Designing a nanobody against the endoribonuclease YoeB

Target, YoeB from Lachnospiraceae: MRNLMWQSDAWQEYLEFQSNKTMLKRINLLLKDVMRNGYDASYGKVELLKGDFTGYASIRIDQKNRIIFEADESMVVVIQCGNHYKDH

Starting nanobody, numbered sequentially along the chain: QVQLVESGGGLVQAGDSLRLSCAASGLASLIHFMGWFRQAPGREREFVASILKSGIINYGTDSVKGRFAISRDNAKNTMYLQMNSLKPEDTAVYYCAARSMGIFTGRYIYWGQGTQVTVSS

Modelled complex:
Amino acid sequence: MRNLMWQSDAWQEYLEFQSNKTMLKRINLLLKDVMRNGYDASYGKVELLKGDFTGYASIRIDQKNRIIFEADESMVVVIQCGNHYKDH
Amino acid sequence: QVQLVESGGGLVQAGDSLRLSCAASGLASLIHFMGWFRQAPGREREFVASILKSGIINYGTDSVKGRFAISRDNAKNTMYLQMNSLKPEDTAVYYCAARSMGIFTGRYIYWGQGTQVTVSS
């Protein structure tokens, strides 16, 4: 099982789900699947990203929310966790 | 900290094949992502193909899928692009790109200087 690492912005986004028990359970299930299976994770719809996000993948939480990550054999790095809000 | 050198470009006729190489040096063992991009005159740079250290491959448009094959030799820190059945619309400068996992170098992408591919009709 891979180690899980968070970029700081992704961690802050994740913390905002703490009051939404159903969503938090979904996110934690997806993270566990990615930690075990990497890009072969099956509980969400894994998509290899293109353009400016080439080299990353997304996994769908729901219609509005994604986990954006990259993985190798030893770690998963989460770079986004949540909605599609644009940063400043 | 990483240098990328492309080779293998040139002038060929439609239907010919070319094999591009991208050799990485410096801190190349930390590279996770390697990929090919191309830019034709007057056009925006276009993603062609990528390969992760694990061997996971991603291709750009359907028009390159099935004609181009990307590969990678991690021991030599070298990536290849086999281009078959070349068409005049494949004419472009081909760039190698590479990136480490975000925890090591953030999202910084290293770029090669490019190699010209010209396909005559």

All structures and effects on binding here are a model's predictions, not measurements.

1. N58Y/R99W/G102N decreased predicted affinity. The binder's Asn58 had rested against target Leu48, its Arg99 had formed a salt bridge with target Glu70 and a hydrogen bond to target Tyr56, and its Gly102 backbone had bonded to Glu70. The candidate could not be placed reliably. Tryptophan cannot form a salt bridge, a plausible cost, but any of the mutations could have been responsible. The starting sequence remained the working design.

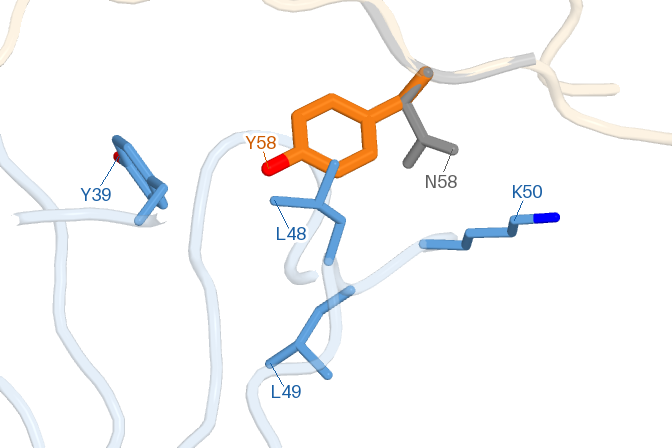
N58Y laid onto the earlier pose near target Leu48 and Lys50, with the old side chain gray, the new one orange and target residues blue. Dashes in these pictures mark polar contacts in a single prediction; the text counts only contacts that most of the models share.

2. R107N was expected to hurt and was dropped. Arg107, in the binder's CDR3, had only grazed target Gln7, Tyr56 and Ile79, yet with asparagine the binding mode became uncertain. Such faint contacts did not explain the loss.

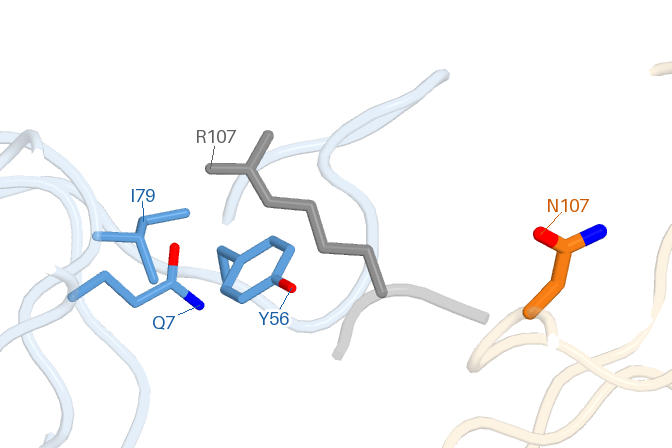
R107N laid onto the earlier pose near target Gln7, Tyr56 and Ile79.

3. I56F/I57F/N58K came out behind in the prediction and was discarded. In the binder's CDR2, Ile56 had leaned on target Tyr39, Asn58 had met target Leu48, and Ile57 had brushed that same leucine. No dependable complex emerged. The larger side chains may have crowded this surface, or the new lysine may have been repelled by target Lys50.

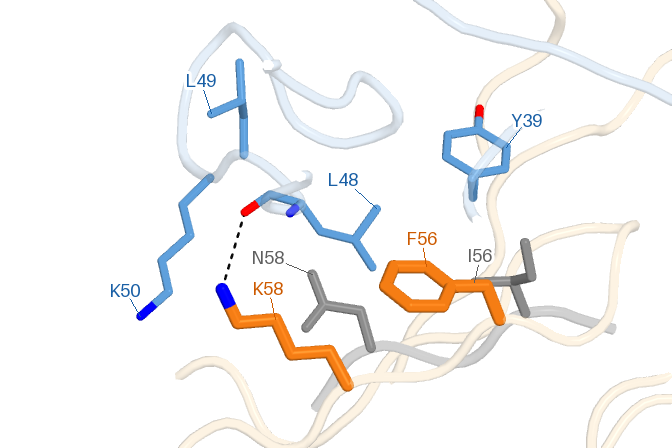
N58K and I56F with target Tyr39, Leu48, Leu49 and Lys50.

4. M101F/G102A/I103V, all in CDR3, left predicted affinity about the same and was not kept. The binder's Met101 had covered target Glu70, Ala71 and Met75, and phenylalanine also reached Asp72 and Val77. Binder Ala102 kept the backbone bond to Glu70 and touched target Gln7, while binder Val103 held on to target Met5 and added Val77. Broader contact brought no net gain, perhaps because the mutations offset one another.

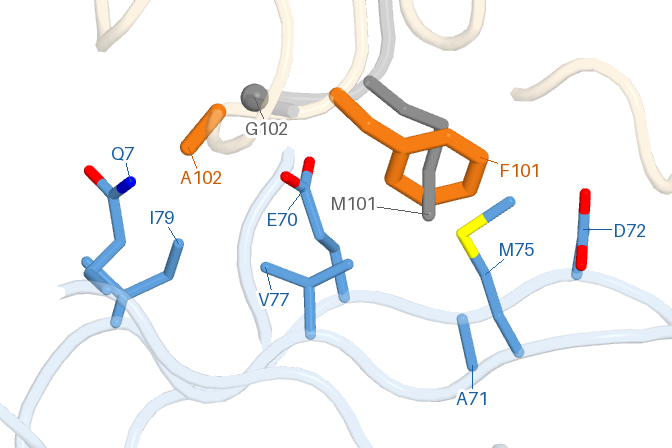
M101F and G102A with target Gln7, Glu70, Ala71, Asp72, Met75 and Val77.

5. With F33V/M101F/T105G, predicted affinity increased, and this became the working design. The binder's Phe101 again spread onto target Asp72 and Val77, where a broad ring plausibly buried more surface than methionine. In CDR1, valine preserved the contacts of Phe33 with target Thr54 and Gly55, and binder position 105 had no lasting contact before or after. The binder's Phe37 also met target Gly51, and its Arg99 bonded to the Thr54 backbone. No single mutation could be credited.

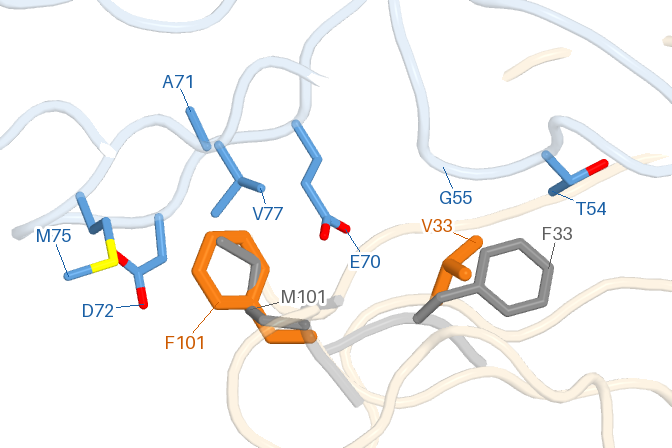
M101F and F33V with target Thr54, Gly55, Glu70, Asp72, Met75 and Val77.

6. The predicted effect of G102A alone was negative, so the working design kept glycine. Both residues made the backbone hydrogen bond to target Glu70, leaving the contacts uninformative. The loop may have needed glycine's flexibility or small size, a cost that could also have masked a gain in candidate 4.

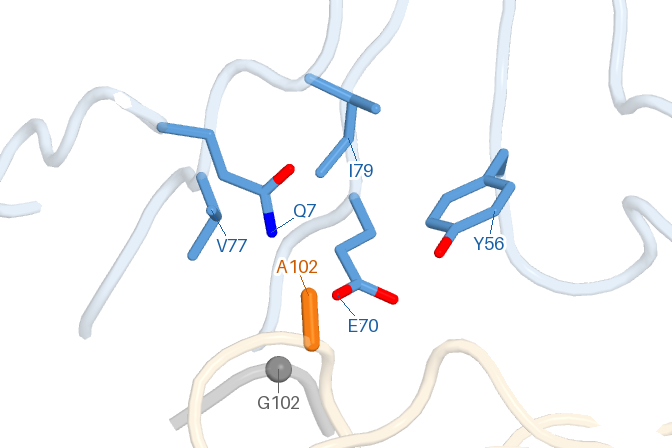
G102A with target Gln7, Tyr56, Glu70, Val77 and Ile79.

7. Y108L was expected to help and joined the working design. Neither tyrosine nor leucine at this CDR3 position touched the target consistently, so any benefit may have been indirect, perhaps through the way the loop folded against the nanobody.

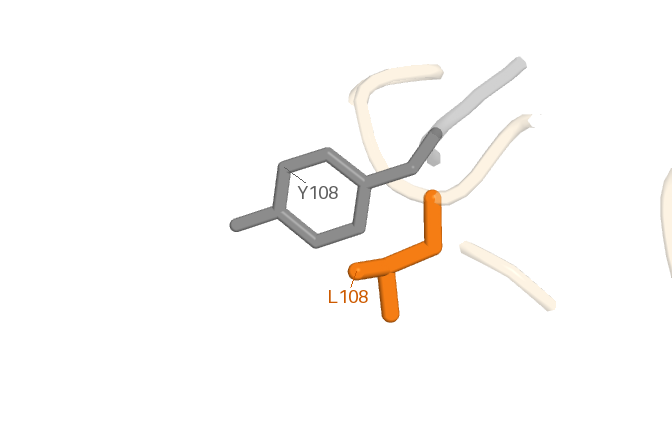
Y108L, with no target residue close enough to be drawn.

8. Predicted affinity decreased sharply with I56L/Y59R/F101H, which was set aside. The binder's Ile56 had contacted target Tyr39, its Tyr59 backbone had bonded to target Lys50, and its Phe101 had covered the patch around target Met75 and Val77. The candidate had no trustworthy placement. Histidine is more polar than phenylalanine, and the arginine added positive charge near Lys50, so either could have contributed.

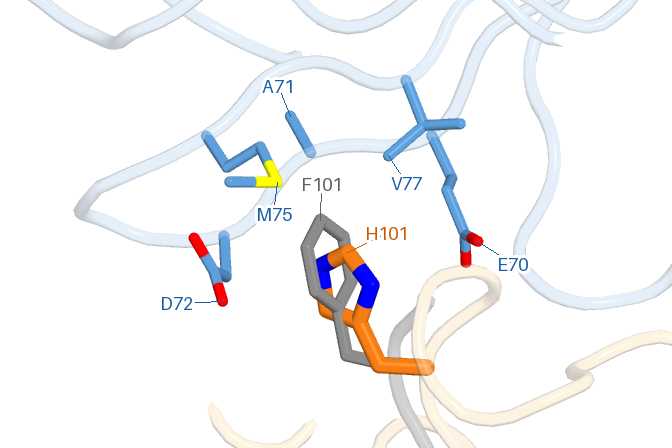
F101H with target Glu70, Ala71, Asp72, Met75 and Val77.

9. S50F/L52R/F104L fell far behind in the prediction and was not adopted. In CDR2, the binder's Ser50 had skimmed target Thr54 and its Leu52 had lain against target Tyr39, while binder Phe104 had no stable partner. The new complex was too uncertain to read. A ring in place of a small serine, or a charge in place of leucine, might have disrupted the fit.

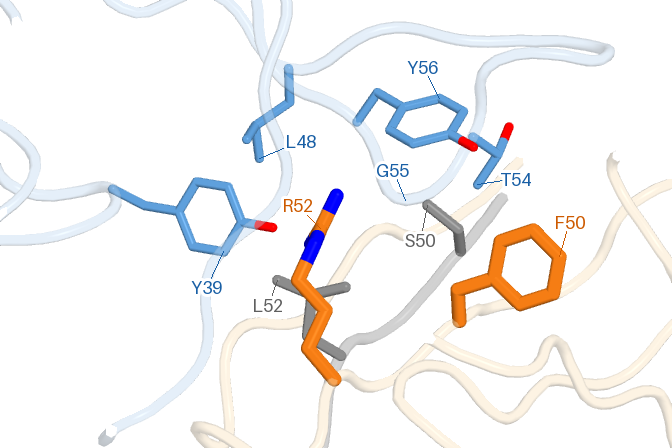
L52R and S50F with target Tyr39, Leu48, Thr54, Gly55 and Tyr56.

10. V33P/L52H/Y59M had a strongly negative predicted effect, and the working design stood. The binder's Val33 had sat on target Thr54 and Gly55, its Leu52 on target Tyr39, and its Tyr59 had bonded through the backbone to target Lys50. No convincing arrangement was found. Proline may have distorted CDR1, although this candidate also shared the loss of Leu52 with the previous one.

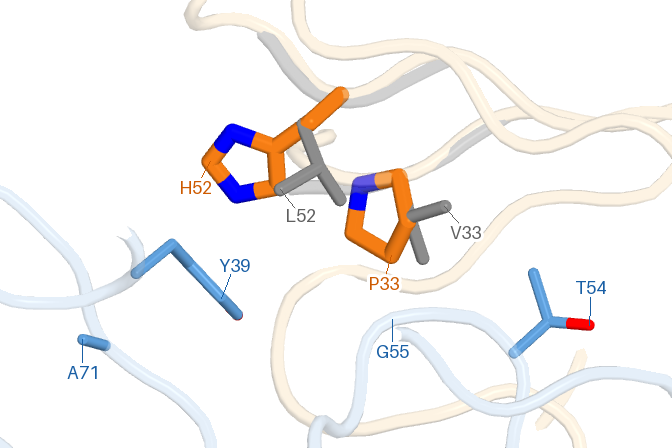
L52H and V33P laid onto the earlier pose near target Tyr39, Thr54 and Gly55.

11. I109P increased predicted affinity and was carried forward. This binder position made no persistent target contact with either residue, but its neighbor Leu108 now reached target Thr54. Proline restricts the backbone and may have held the end of CDR3 in a suitable shape.

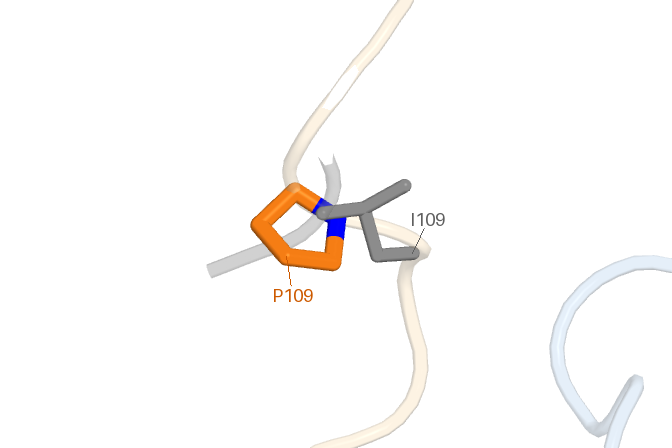
I109P, with no target residue near enough to show.

12. F104E made little difference to predicted affinity and was not retained. In the working design, the binder's Phe104 now lay against target Gln7, Val77 and Ile79, whereas glutamate only brushed target Tyr56. The binder's Tyr59 recovered a backbone bond to target Lys50 that the working design had lost. The ring's contacts thus appeared dispensable, or were compensated elsewhere.

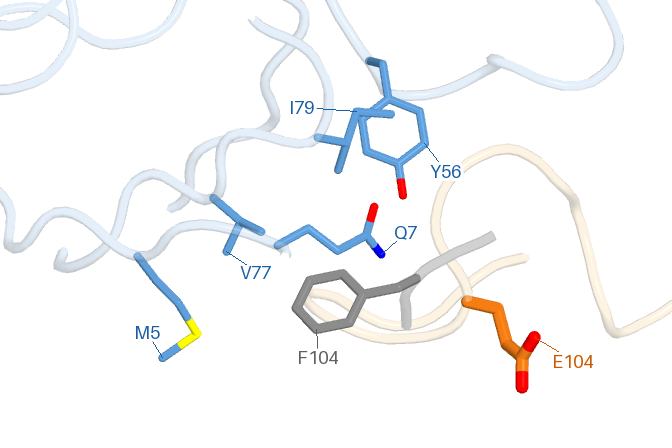
F104E with target Gln7, Tyr56, Val77 and Ile79.

13. I56L/I57D/F104D came out level in the prediction, leaving the working design unchanged. Like isoleucine, the binder's Leu56 touched target Tyr39 and Leu48, and its Asp57 stayed marginal to Leu48. Binder Asp104 gave up the ring's contacts. A backbone bond to target Tyr56 shifted from binder Ile103 to Gly106, and the Tyr59 bond to target Lys50 returned. This tolerance suggested that I56L was not the main problem in candidate 8.

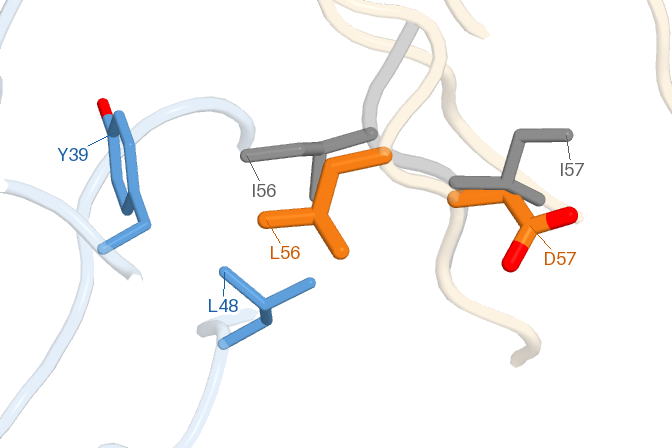
I56L and I57D with target Tyr39 and Leu48.

14. N58T/F101Y/G102P was expected to hurt and went no further. Binder Thr58 touched target Lys50 but lost asparagine's contact with Leu48 and its bond to the Leu49 backbone. Binder Tyr101 kept the ring contacts and bonded to the target's Met75 backbone, and binder Ser50 engaged target Thr54. However, proline has no backbone NH, and position 102 lost its bond to target Glu70, while binder Ile103 lost its bond to target Tyr56. Given candidate 6, replacing glycine was the likeliest cause.

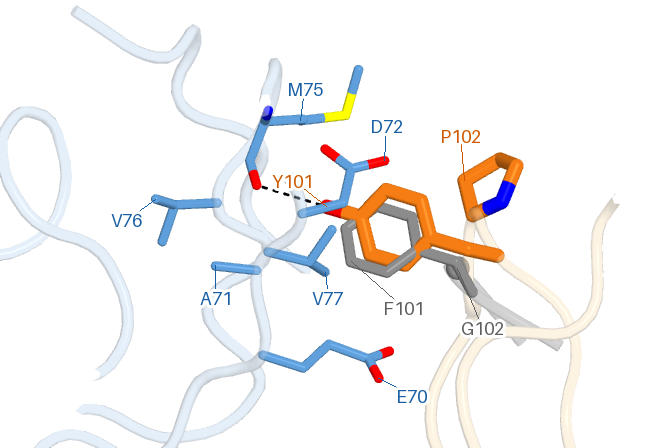
F101Y and G102P with target Glu70, Ala71, Asp72, Met75 and Val77.

15. The predicted effect of I57T/I103G/F104L was neutral, and it was passed over. Binder Thr57 remained at the fringe of target Leu48, and binder Gly103 preserved the backbone bond to target Tyr56, which needs no side chain. Binder Leu104 only grazed target Gln7 and Tyr56. Elsewhere, the binder's Leu52 reached target Gly55 and its Tyr59 bonded to target Lys50, possibly making up for the lost ring.

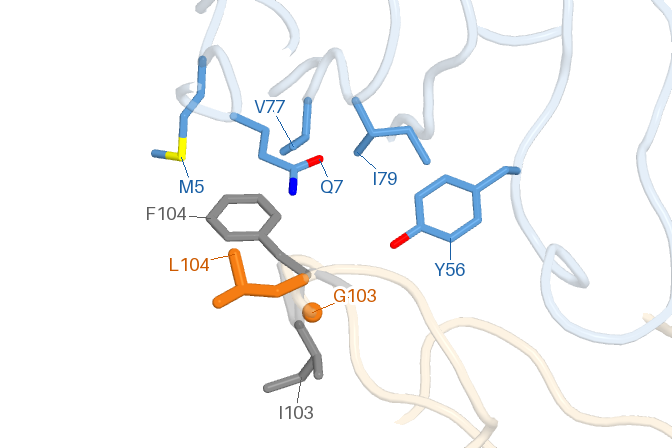
F104L and I103G with target Gln7, Tyr56, Val77 and Ile79.

16. L52E greatly decreased predicted affinity and was rejected. The binder's Leu52 had rested on target Tyr39, and with glutamate no credible complex formed in the model. Burying a charge against that ring was probably costly. This single mutation, together with the arginine and histidine of candidates 9 and 10, suggested a need for a nonpolar side chain here.

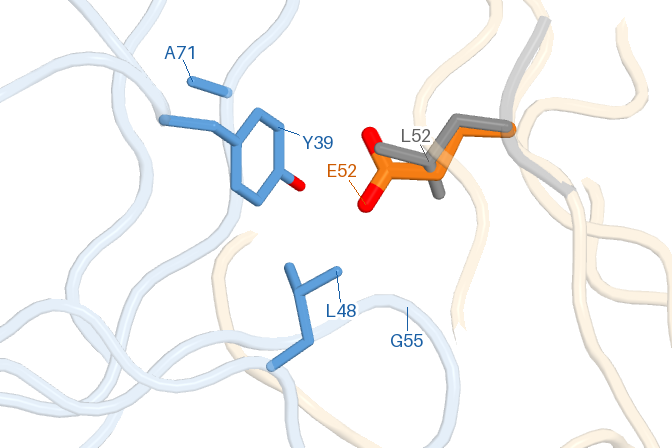
L52E laid onto the earlier pose near target Tyr39, Leu48 and Gly55.

17. I57T/N58V/I103V came out ahead in the prediction and became the working design. Binder Val58 gave up asparagine's bond to the target's Leu49 backbone but touched both Leu48 and Lys50, whose long hydrocarbon stem can suit a nonpolar partner. Binder Thr57 stayed peripheral, and binder Val103 kept the backbone bond to target Tyr56. The binder's Ser50 gained a hydrogen bond to target Thr54, and its Tyr59 one to Lys50. N58V changed the contacts most, though it was never tested alone.

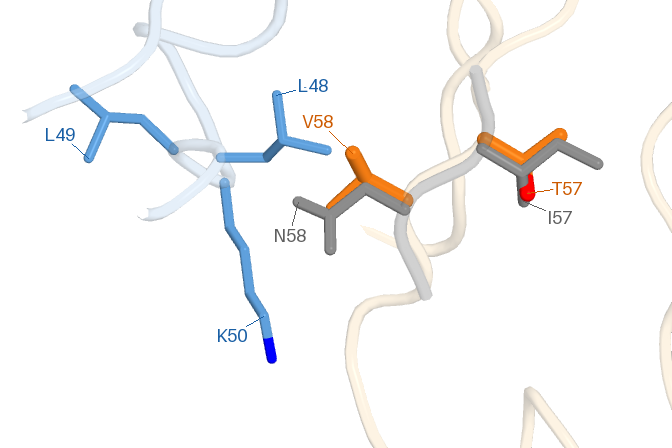
N58V and I57T with target Leu48, Leu49 and Lys50.

Candidate 17 was the best design overall, with a confidently modelled interface and a predicted affinity far above that of the start. It carried F33V/I57T/N58V/M101F/I103V/T105G/Y108L/I109P.

Final sequence: QVQLVESGGGLVQAGDSLRLSCAASGLASLIHVMGWFRQAPGREREFVASILKSGITVYGTDSVKGRFAISRDNAKNTMYLQMNSLKPEDTAVYYCAARSFGVFGGRLPYWGQGTQVTVSS

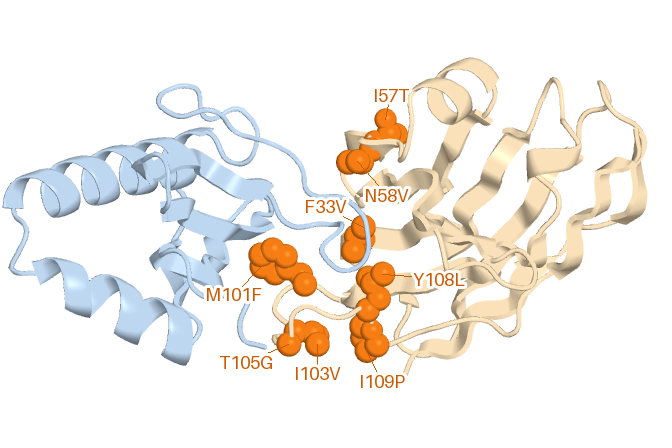
The final complex, with the target pale blue, the binder pale orange and the side chains that differ from the start as orange spheres.

Against this target, the predictions favored nonpolar side chains on CDR2: leucine at binder position 52 and isoleucine or leucine at 56 against target Tyr39, and probably valine at 58 against target Leu48 and Lys50. The target loop from Lys50 to Gly55 was held by the binder's Val33, Phe37, Phe47 and Ser50, by backbone bonds from its Tyr59 and Gly60, and by a salt bridge from its Arg45 to target Asp52.

In CDR3, the favored designs had Arg99 engaging target Glu70 and Tyr56, Phe101 over target Met75 and Val77, and Gly102 bonding to Glu70. Leu108 and Pro109 each improved the prediction, probably by shaping the loop, while binder positions 57, 103 and 104 accepted varied side chains. The predictions argued most clearly against putting a charge at binder position 52, replacing Gly102 or changing Arg107 to asparagine. Bulky residues at binder positions 50 and 58 also looked unfavorable, though they were tried only alongside other mutations.